# Fitting a nanobody to a cystatin-B-like protein

A protein surface that mixes oily and polar groups sets a binder two tasks: to shield the hydrocarbon from water, and to avoid burying polar atoms without a partner. The site considered here, on cystatin-B-like isoform X1 from Megalobrama amblycephala, is such a mixture. Its strands present aliphatic side chains and a tyrosine, while nearby loops and a helix add valines, polar groups and a lysine.

Target sequence: MIWICFIIKVSLVGAFNTDRLPDNTVYFIQDLITSTMNTECGVGAWTTEKVVTPEEKKICHEVKSDIEKMVGANLKAYIPLSFRIQIVAGTKHLVKVYVGVNKCVHAMIYQALPCNGEKLTVTGVQHPKTASEPLIPFGH

Starting nanobody (VHH) sequence: EVQLVESGGGQVETGGSLRLSCQASGSDSKIYLTAWFRQRPGKEREFVATIDNERGKTTYGSSVKGRFTISRDNAKSTVYLQMNSLKPEDTAVYYCYAITDDGASWGQGTQVTVSS

Predicted starting complex, target first:
């Protein structure tokens, strides 16, 4: 059951990217398949970094105030750029958000399973980062 | 939505030079930052250089620092990557990347091949 939920959620993320089938979309799907093969009854690997989808943009905007509280400032510029995901009991979203003047925030967002209402919790932030710095998983 | 078109790729001998261009068009969206990334055969896409359109500050990946120079021509809406002292390891597809009001935009890529 949990394994099927992982596959469905991964497929939905991939489906939102089908309108733009650049090499990034293919690698995103391939990374998720490889992760499933390597961790069939547990935690998946992190995907590669991909350009945000409409779904990831929505998630980033839903947690904006929580990110501002953790950064300690109101963010005038707030442009989601890219993301990585990891399937756990729920989903971890590691996102890169542009906040102006070549500064970004890297944020860790936990999304609960559908049976727990898919509640979003910001579990950590890194700031300042530059736009060129890759998303590297952090925290535990 | 901003359209990014790369040009200037091709084949060059080791030690040679190329200049890549990235022309932005198709939207009035503000561009905050332009960057070059590359994807070497069998590798993940990696950072090459950035230029900040707001302040003009540039940054470089460690493998290209001192050999590559990113610059811009605002009149032509074009960002350049001057690549000098090219090595076979610089063989890759080079992608232009921009941060706009609408998010991130990628170009289609231009092939650079450095022969020995």
């Amino acid at each position: 059951m949990i394994w099927i939920c992982f596959i469905i959620k991964v497929s939905l993320v991939g489906a939102f990217n089908t309108d733009r089938l650049p090499d990034n979309t293919v690698y995103f799907i391939q990374d998720l398949i490889t992760s499933t093969m390597n961790t069939e009854c547990g935690v998946g690997a992190w995907t590669t970094e991909k350009v945000v989808t409409p779904e990831e943009k929505k998630i980033c905007h839903e947690v904006k105030s929580d990110i501002e509280k953790m950064v300690g400032a109101n963010l005038k510029a707030y442009i989601p750029l890219s993301f990585r995901i990891q399937i756990v009991a729920g989903t971890k979203h590691l996102v890169k958000v542009y906040v102006g003047v070549n500064k970004c925030v890297h944020a860790m967002i936990y999304q609960a399973l559908p049976c727990n209402g898919e509640k979003l919790t910001v579990t950590g932030v890194q700031h300042p980062k530059t736009a060129s710095e890759p998303l590297i998983p952090f925290g535990h | 939505e901003v359209q990014l078109v790369e040009s200037g790729g091709g084949q060059v001998e080791t030690g040679g030079s190329l200049r890549l261009s990235c022309q932005a068009s198709g939207s009035d969206s503000k561009i905050y930052l332009t960057a070059w990334f590359r994807q070497r055969p069998g590798k993940e896409r990696e950072f090459v250089a950035t230029i900040d359109n707001e302040r003009g500050k540039t940054t470089y990946g460690s493998s290209v620092k001192g050999r590559f120079t990113i610059s811009r021509d605002n009149a032509k809406s074009t960002v350049y990557l001057q690549m000098n002292s090219l090595k076979p390891e610089d063989t890759a597809v080079y992608y232009c990347y921009a941060i706009t009001d609408d998010g991130a935009s990628w170009g289609q890529g231009t092939q650079v091949t450095v022969s020995s």

All structures and outcomes below are computed predictions, untested by experiment. Residues are numbered sequentially along each chain, not by an antibody scheme. Each design makes one edit to the reference, meaning the best design so far, and is compared with it.

## The CDR3 loop

The first edit, A104T, adds a hydroxyl and a branch to the binder's third recognition loop, CDR3. The starting nanobody cannot be placed reliably on the target, so the partners of its Ala104 are unknown. Predicted binding is weaker. The placement stays uncertain, leaving no contacts to explain why.

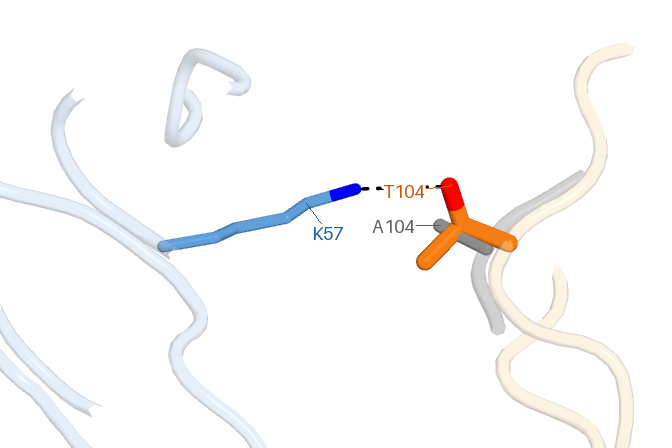
A104T near target Lys57, with the old binder laid onto the new pose; the old side chain is gray, the new one orange and target residues blue. Dashes in these pictures mark polar contacts in a single prediction; the text counts only contacts that most of the models share.

D101F trades the charge of binder Asp101, whose contacts are likewise unknown, for an aromatic ring. The edit is predicted to destabilize the complex. No dependable pose emerges, though the position may prefer a polar side chain.

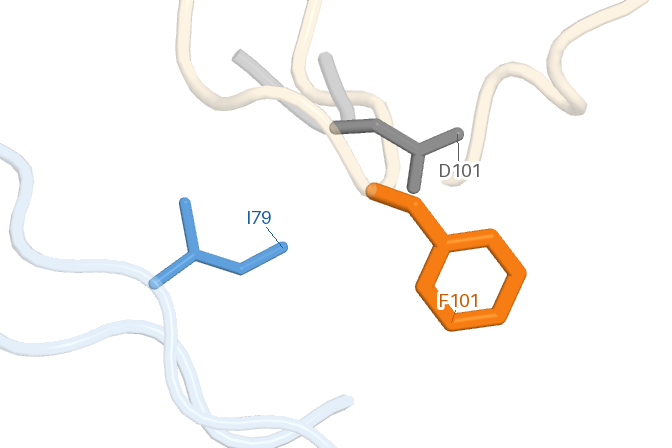
D101F, shown with target Ile79.

G103V puts a branched side chain on binder Gly103, which also has no assignable partners. This is predicted to diminish binding. The pose remains unresolved, but valine might restrict a backbone that needs glycine's freedom.

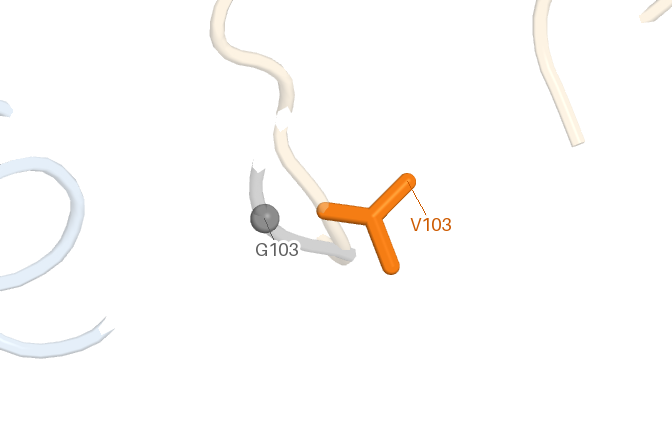
G103V, with the old binder laid onto the new pose and no target residue close enough to draw.

## CDR1, CDR3 and the target's strands

In CDR1, T34N replaces binder Thr34, still without defined contacts, with an amide-bearing residue. The edit is predicted to stabilize the complex, and this design becomes the reference. The nanobody now takes a definite position, yet its Asn34 makes no consistent contact with the target. Any benefit is probably indirect, perhaps through the shape of the loop.

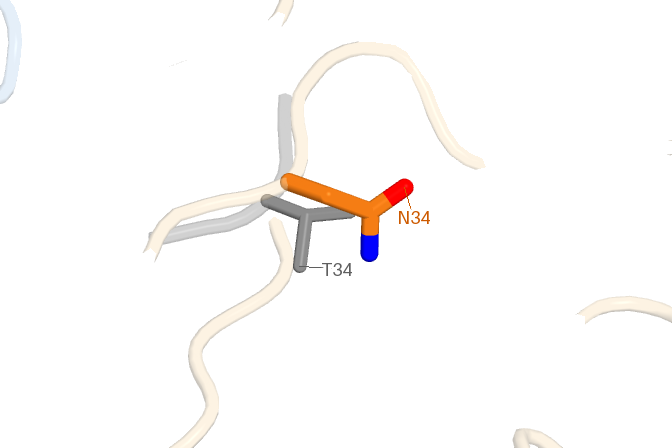
T34N, with no target residue near enough to be drawn.

D101E lengthens binder Asp101, which grazes target Ile79, by one methylene. Predicted binding is essentially unchanged, so the reference keeps aspartate. Glutamate makes the same glancing contact. Either acid seems acceptable here, whereas phenylalanine was unfavorable in the starting design.

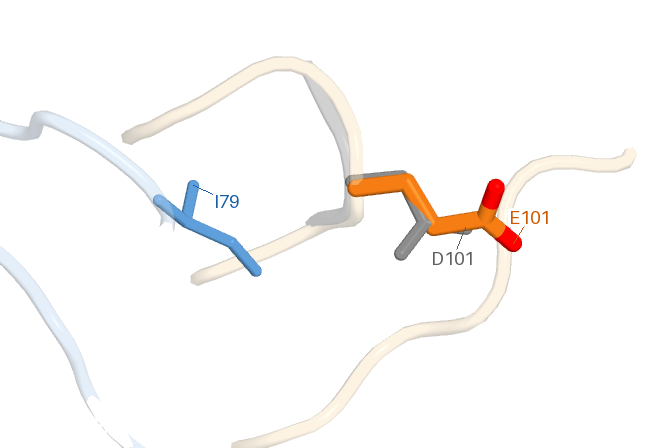
D101E beside target Ile79.

Binder Tyr32 in CDR1 rests against target Ile79 and Tyr98, and Y32Q exchanges its ring for a flexible amide. Predicted binding is much weaker, and the nanobody loses its defined position. Glutamine can form hydrogen bonds, but probably cannot replace a broad aromatic face against these two side chains.

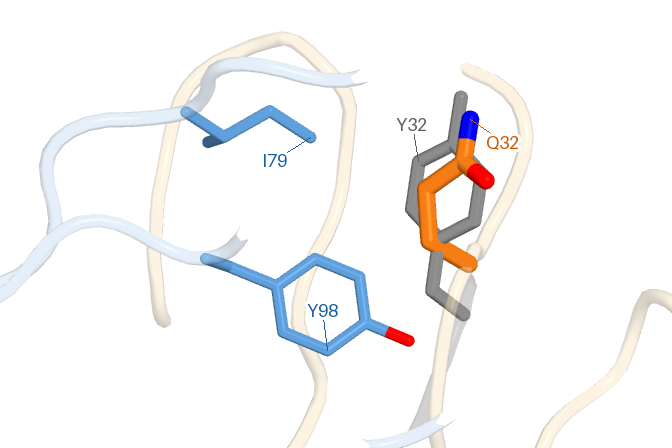
Y32Q with target Ile79 and Tyr98.

Next door, L33Y installs a phenol ring where binder Leu33 lies against target Asn102. The edit is predicted to destabilize the complex greatly. With no trustworthy pose, the reason is a guess: the long, rigid ring may not fit where leucine does.

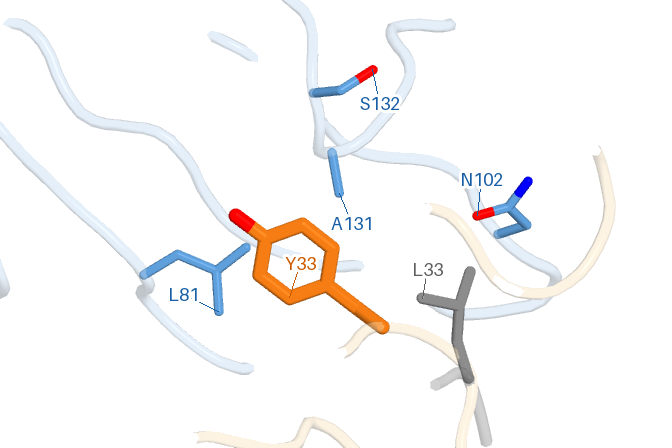
L33Y among target Leu81, Asn102, Ala131 and Ser132.

T100Y enlarges binder Thr100, a CDR3 residue that only brushes target Ile79. This is predicted to diminish binding sharply, and the new contacts cannot be assigned. A light contact need not mean spare room, and the compact threonine may help shape the loop.

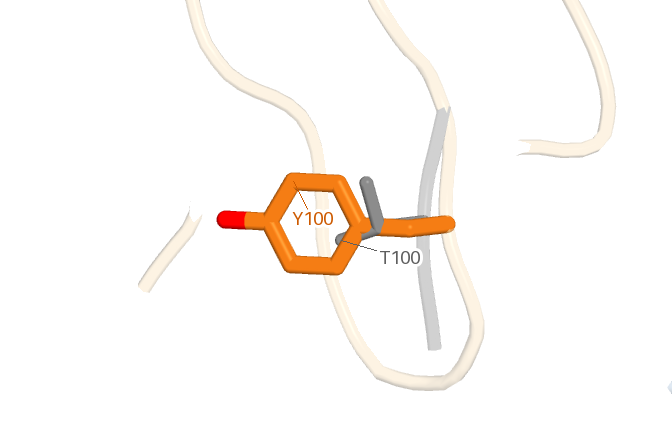
T100Y laid onto the reference pose, with no target residue close enough to draw.

Binder Ile99 sits against target Leu81 and Tyr98, and I99G removes its side chain altogether. Predicted binding is far weaker, with no settled pose. The likely cost is twofold, since glycine gives up hydrophobic contact with the strands and also loosens CDR3.

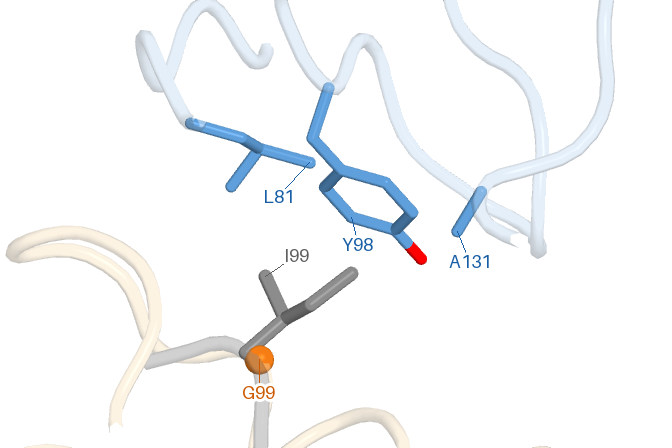
I99G laid onto the reference pose, with target Leu81, Tyr98 and Ala131.

G103S adds a small polar side chain where binder Gly103 skims target Ile79, Pro80 and Leu81. The edit is predicted to destabilize the complex severely, and the binder can no longer be placed with confidence. As with valine, the side chain may crowd the loop or disfavor a bend that glycine allows.

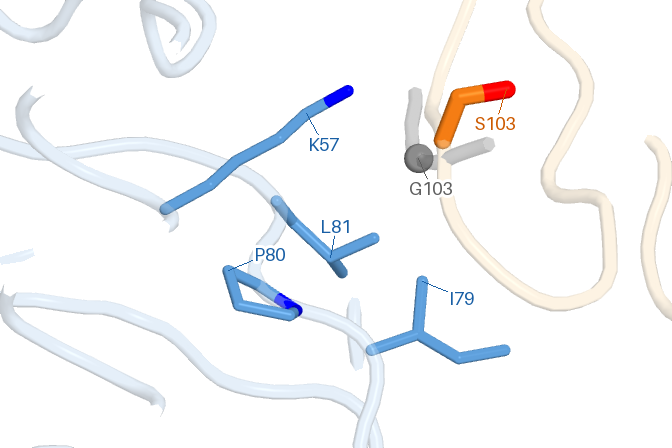
G103S laid onto the reference pose, with target Lys57, Ile79, Pro80 and Leu81.

L33Q offers an amide in place of binder Leu33, the neighbor of target Asn102. Predicted binding is much weaker. Two amides could pair in principle, but no reliable pose supports that here. Together with the tyrosine result, this suggests that leucine's shape and nonpolar character suit the position.

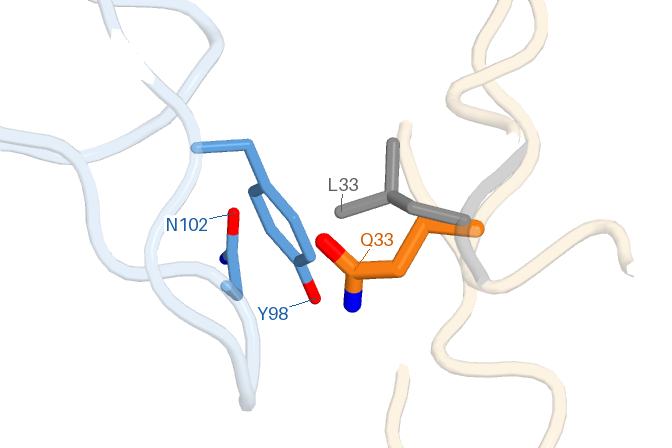
L33Q laid onto the reference pose, with target Tyr98 and Asn102.

## CDR2 at the target loop, CDR3 at the strands

In CDR2, binder Asp52 makes marginal contact with target Val101. D52F gives that valine a large hydrophobic neighbor. The edit is predicted to diminish binding greatly and leaves the pose undefined. Either the ring's bulk or the missing carboxylate could be responsible.

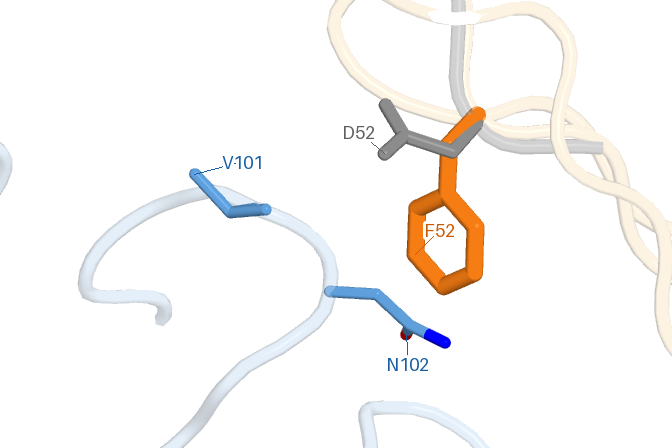
D52F laid onto the reference pose, with target Val101 and Asn102.

D52L puts a smaller, aliphatic group at the same spot beside target Val101. Predicted binding is again far weaker, without a dependable pose. Aromaticity is thus unlikely to be the issue, and aspartate may instead support the CDR2 turn through its polar atoms.

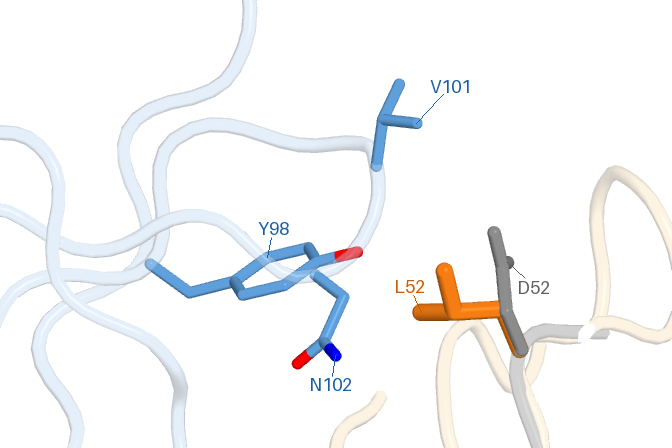
D52L laid onto the reference pose, with target Tyr98, Val101 and Asn102.

G103N places an amide at binder Gly103, which lightly touches target Ile79, Pro80 and Leu81. This is predicted to destabilize the complex markedly, and no clear placement survives. Asparagine can often stand in for glycine in turns, so its failure alongside serine and valine suggests that there is little room for a side chain.

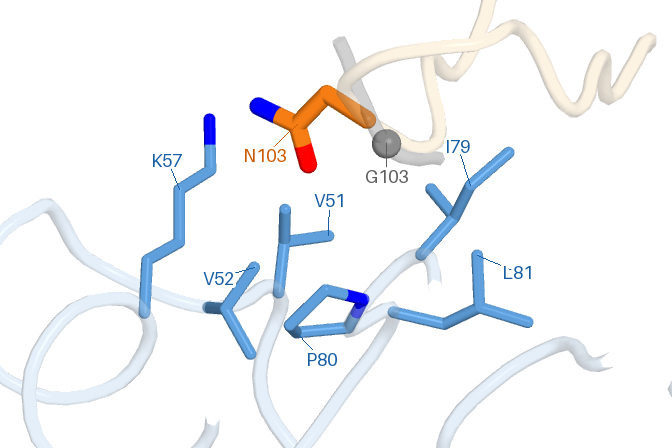
G103N laid onto the reference pose, with target residues including Lys57, Ile79, Pro80 and Leu81.

Binder Arg55 in CDR2 leans on target Val101, and R55V swaps its long, charged side chain for a short hydrophobic one. The edit is predicted to boost binding greatly, and it joins T34N in the reference. Binder Val55 meets the same target valine. The gain may therefore come from better matched chemistry, since valine covers a nonpolar partner without immobilizing a flexible chain or drawing a charge away from water.

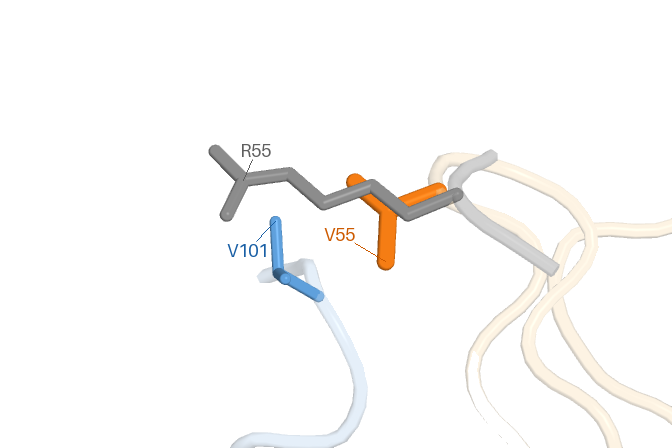
R55V beside target Val101.

In CDR3, binder Ala104 rests its methyl group on target Leu81. A104L extends it into a larger hydrocarbon. Predicted binding is much weaker than for the new reference, and the pose becomes uncertain. The chemistry matches, so size is the likelier obstacle.

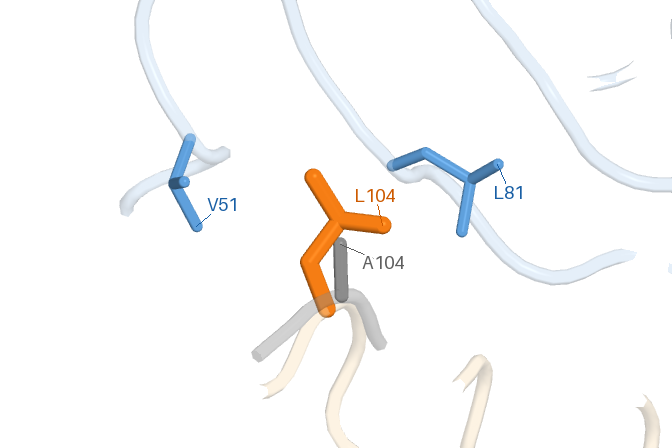
A104L with target Val51 and Leu81.

A104V makes a smaller addition to the same alanine against target Leu81. It is predicted to diminish binding. Valine keeps that contact, but over in CDR2, binder Glu54 loses its hydrogen bond to the backbone of target Val101. Extra bulk may shift the whole nanobody, an inference consistent with the threonine and leucine results.

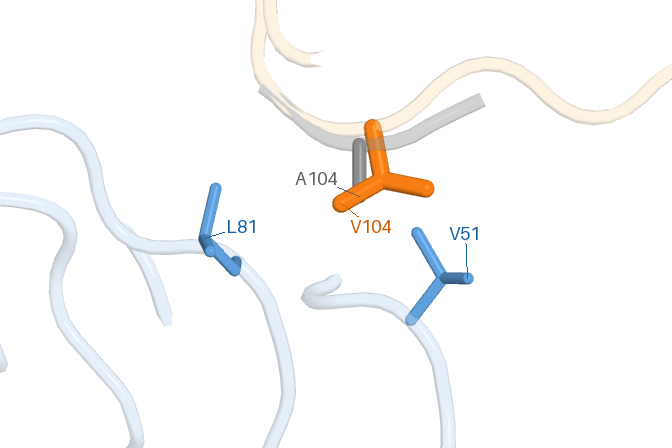
A104V with target Val51 and Leu81.

D52E keeps the charge of binder Asp52, now in faint contact with target Val101 and Asn102, while extending its reach. The edit is predicted to destabilize the complex severely, and no reliable pose remains. Charge alone seems insufficient. Taken with phenylalanine and leucine, glutamate points to a need for aspartate's short, polar geometry.

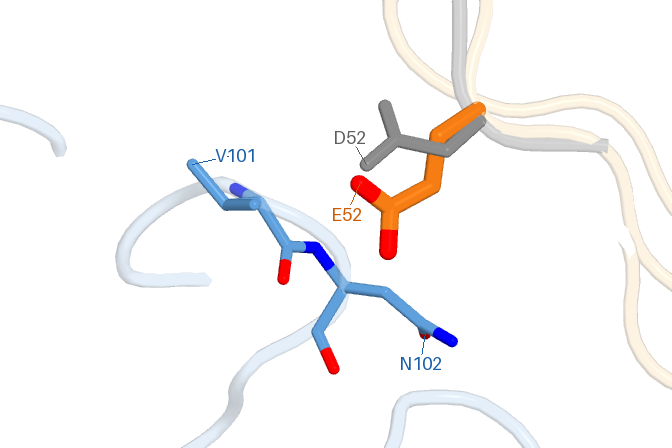
D52E laid onto the reference pose, with target Val101 and Asn102.

## The interface as a whole

The best design overall carries T34N and R55V. Its predicted binding is far stronger than that of the starting nanobody, although confidence in the modelled interface is only moderate.

Final sequence: EVQLVESGGGQVETGGSLRLSCQASGSDSKIYLNAWFRQRPGKEREFVATIDNEVGKTTYGSSVKGRFTISRDNAKSTVYLQMNSLKPEDTAVYYCYAITDDGASWGQGTQVTVSS

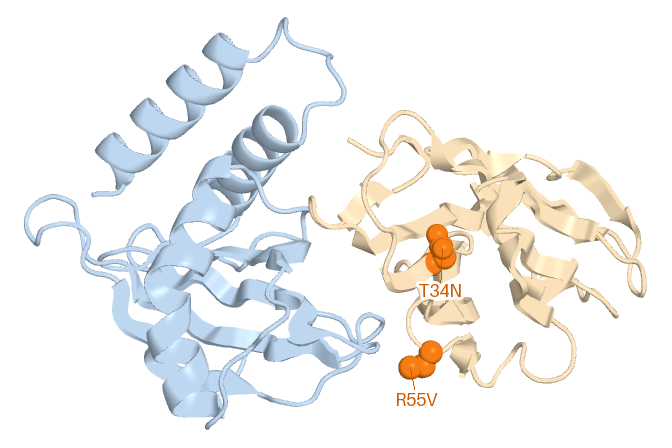
The whole final complex, with the target pale blue, the binder pale orange and the side chains that differ from the start as orange spheres.

The predictions favor a binder that covers the target's strands with well-fitted hydrophobic groups. That means an aromatic ring at binder position 32 against target Ile79 and Tyr98, an isoleucine at 99 against target Leu81 and Tyr98, and a small alanine at 104 against target Leu81. At the adjoining loop, they favor a compact nonpolar residue at binder position 55 on target Val101, and leucine at 33 on target Asn102.

Hydrogen bonds complete the modelled interface. Binder Glu54 bonds to target Tyr98 and the backbone of target Val101, while the backbone of binder Asp102 bonds to target Lys57. The nanobody's framework residues Phe37 and Phe47 also lie against target Ser132. None of these binder positions was edited, so their preferences remain open.

Residues with little or no target contact matter too. In the binder, the predictions favor Asn34, Asp52, Thr100 and Gly103, and accept either acid at 101. They argue against stripping the hydrophobic side chains from positions 32, 33 and 99, and against adding bulk at 33, 52, 100, 103 or 104, even where a hydrophobic target residue lies close by.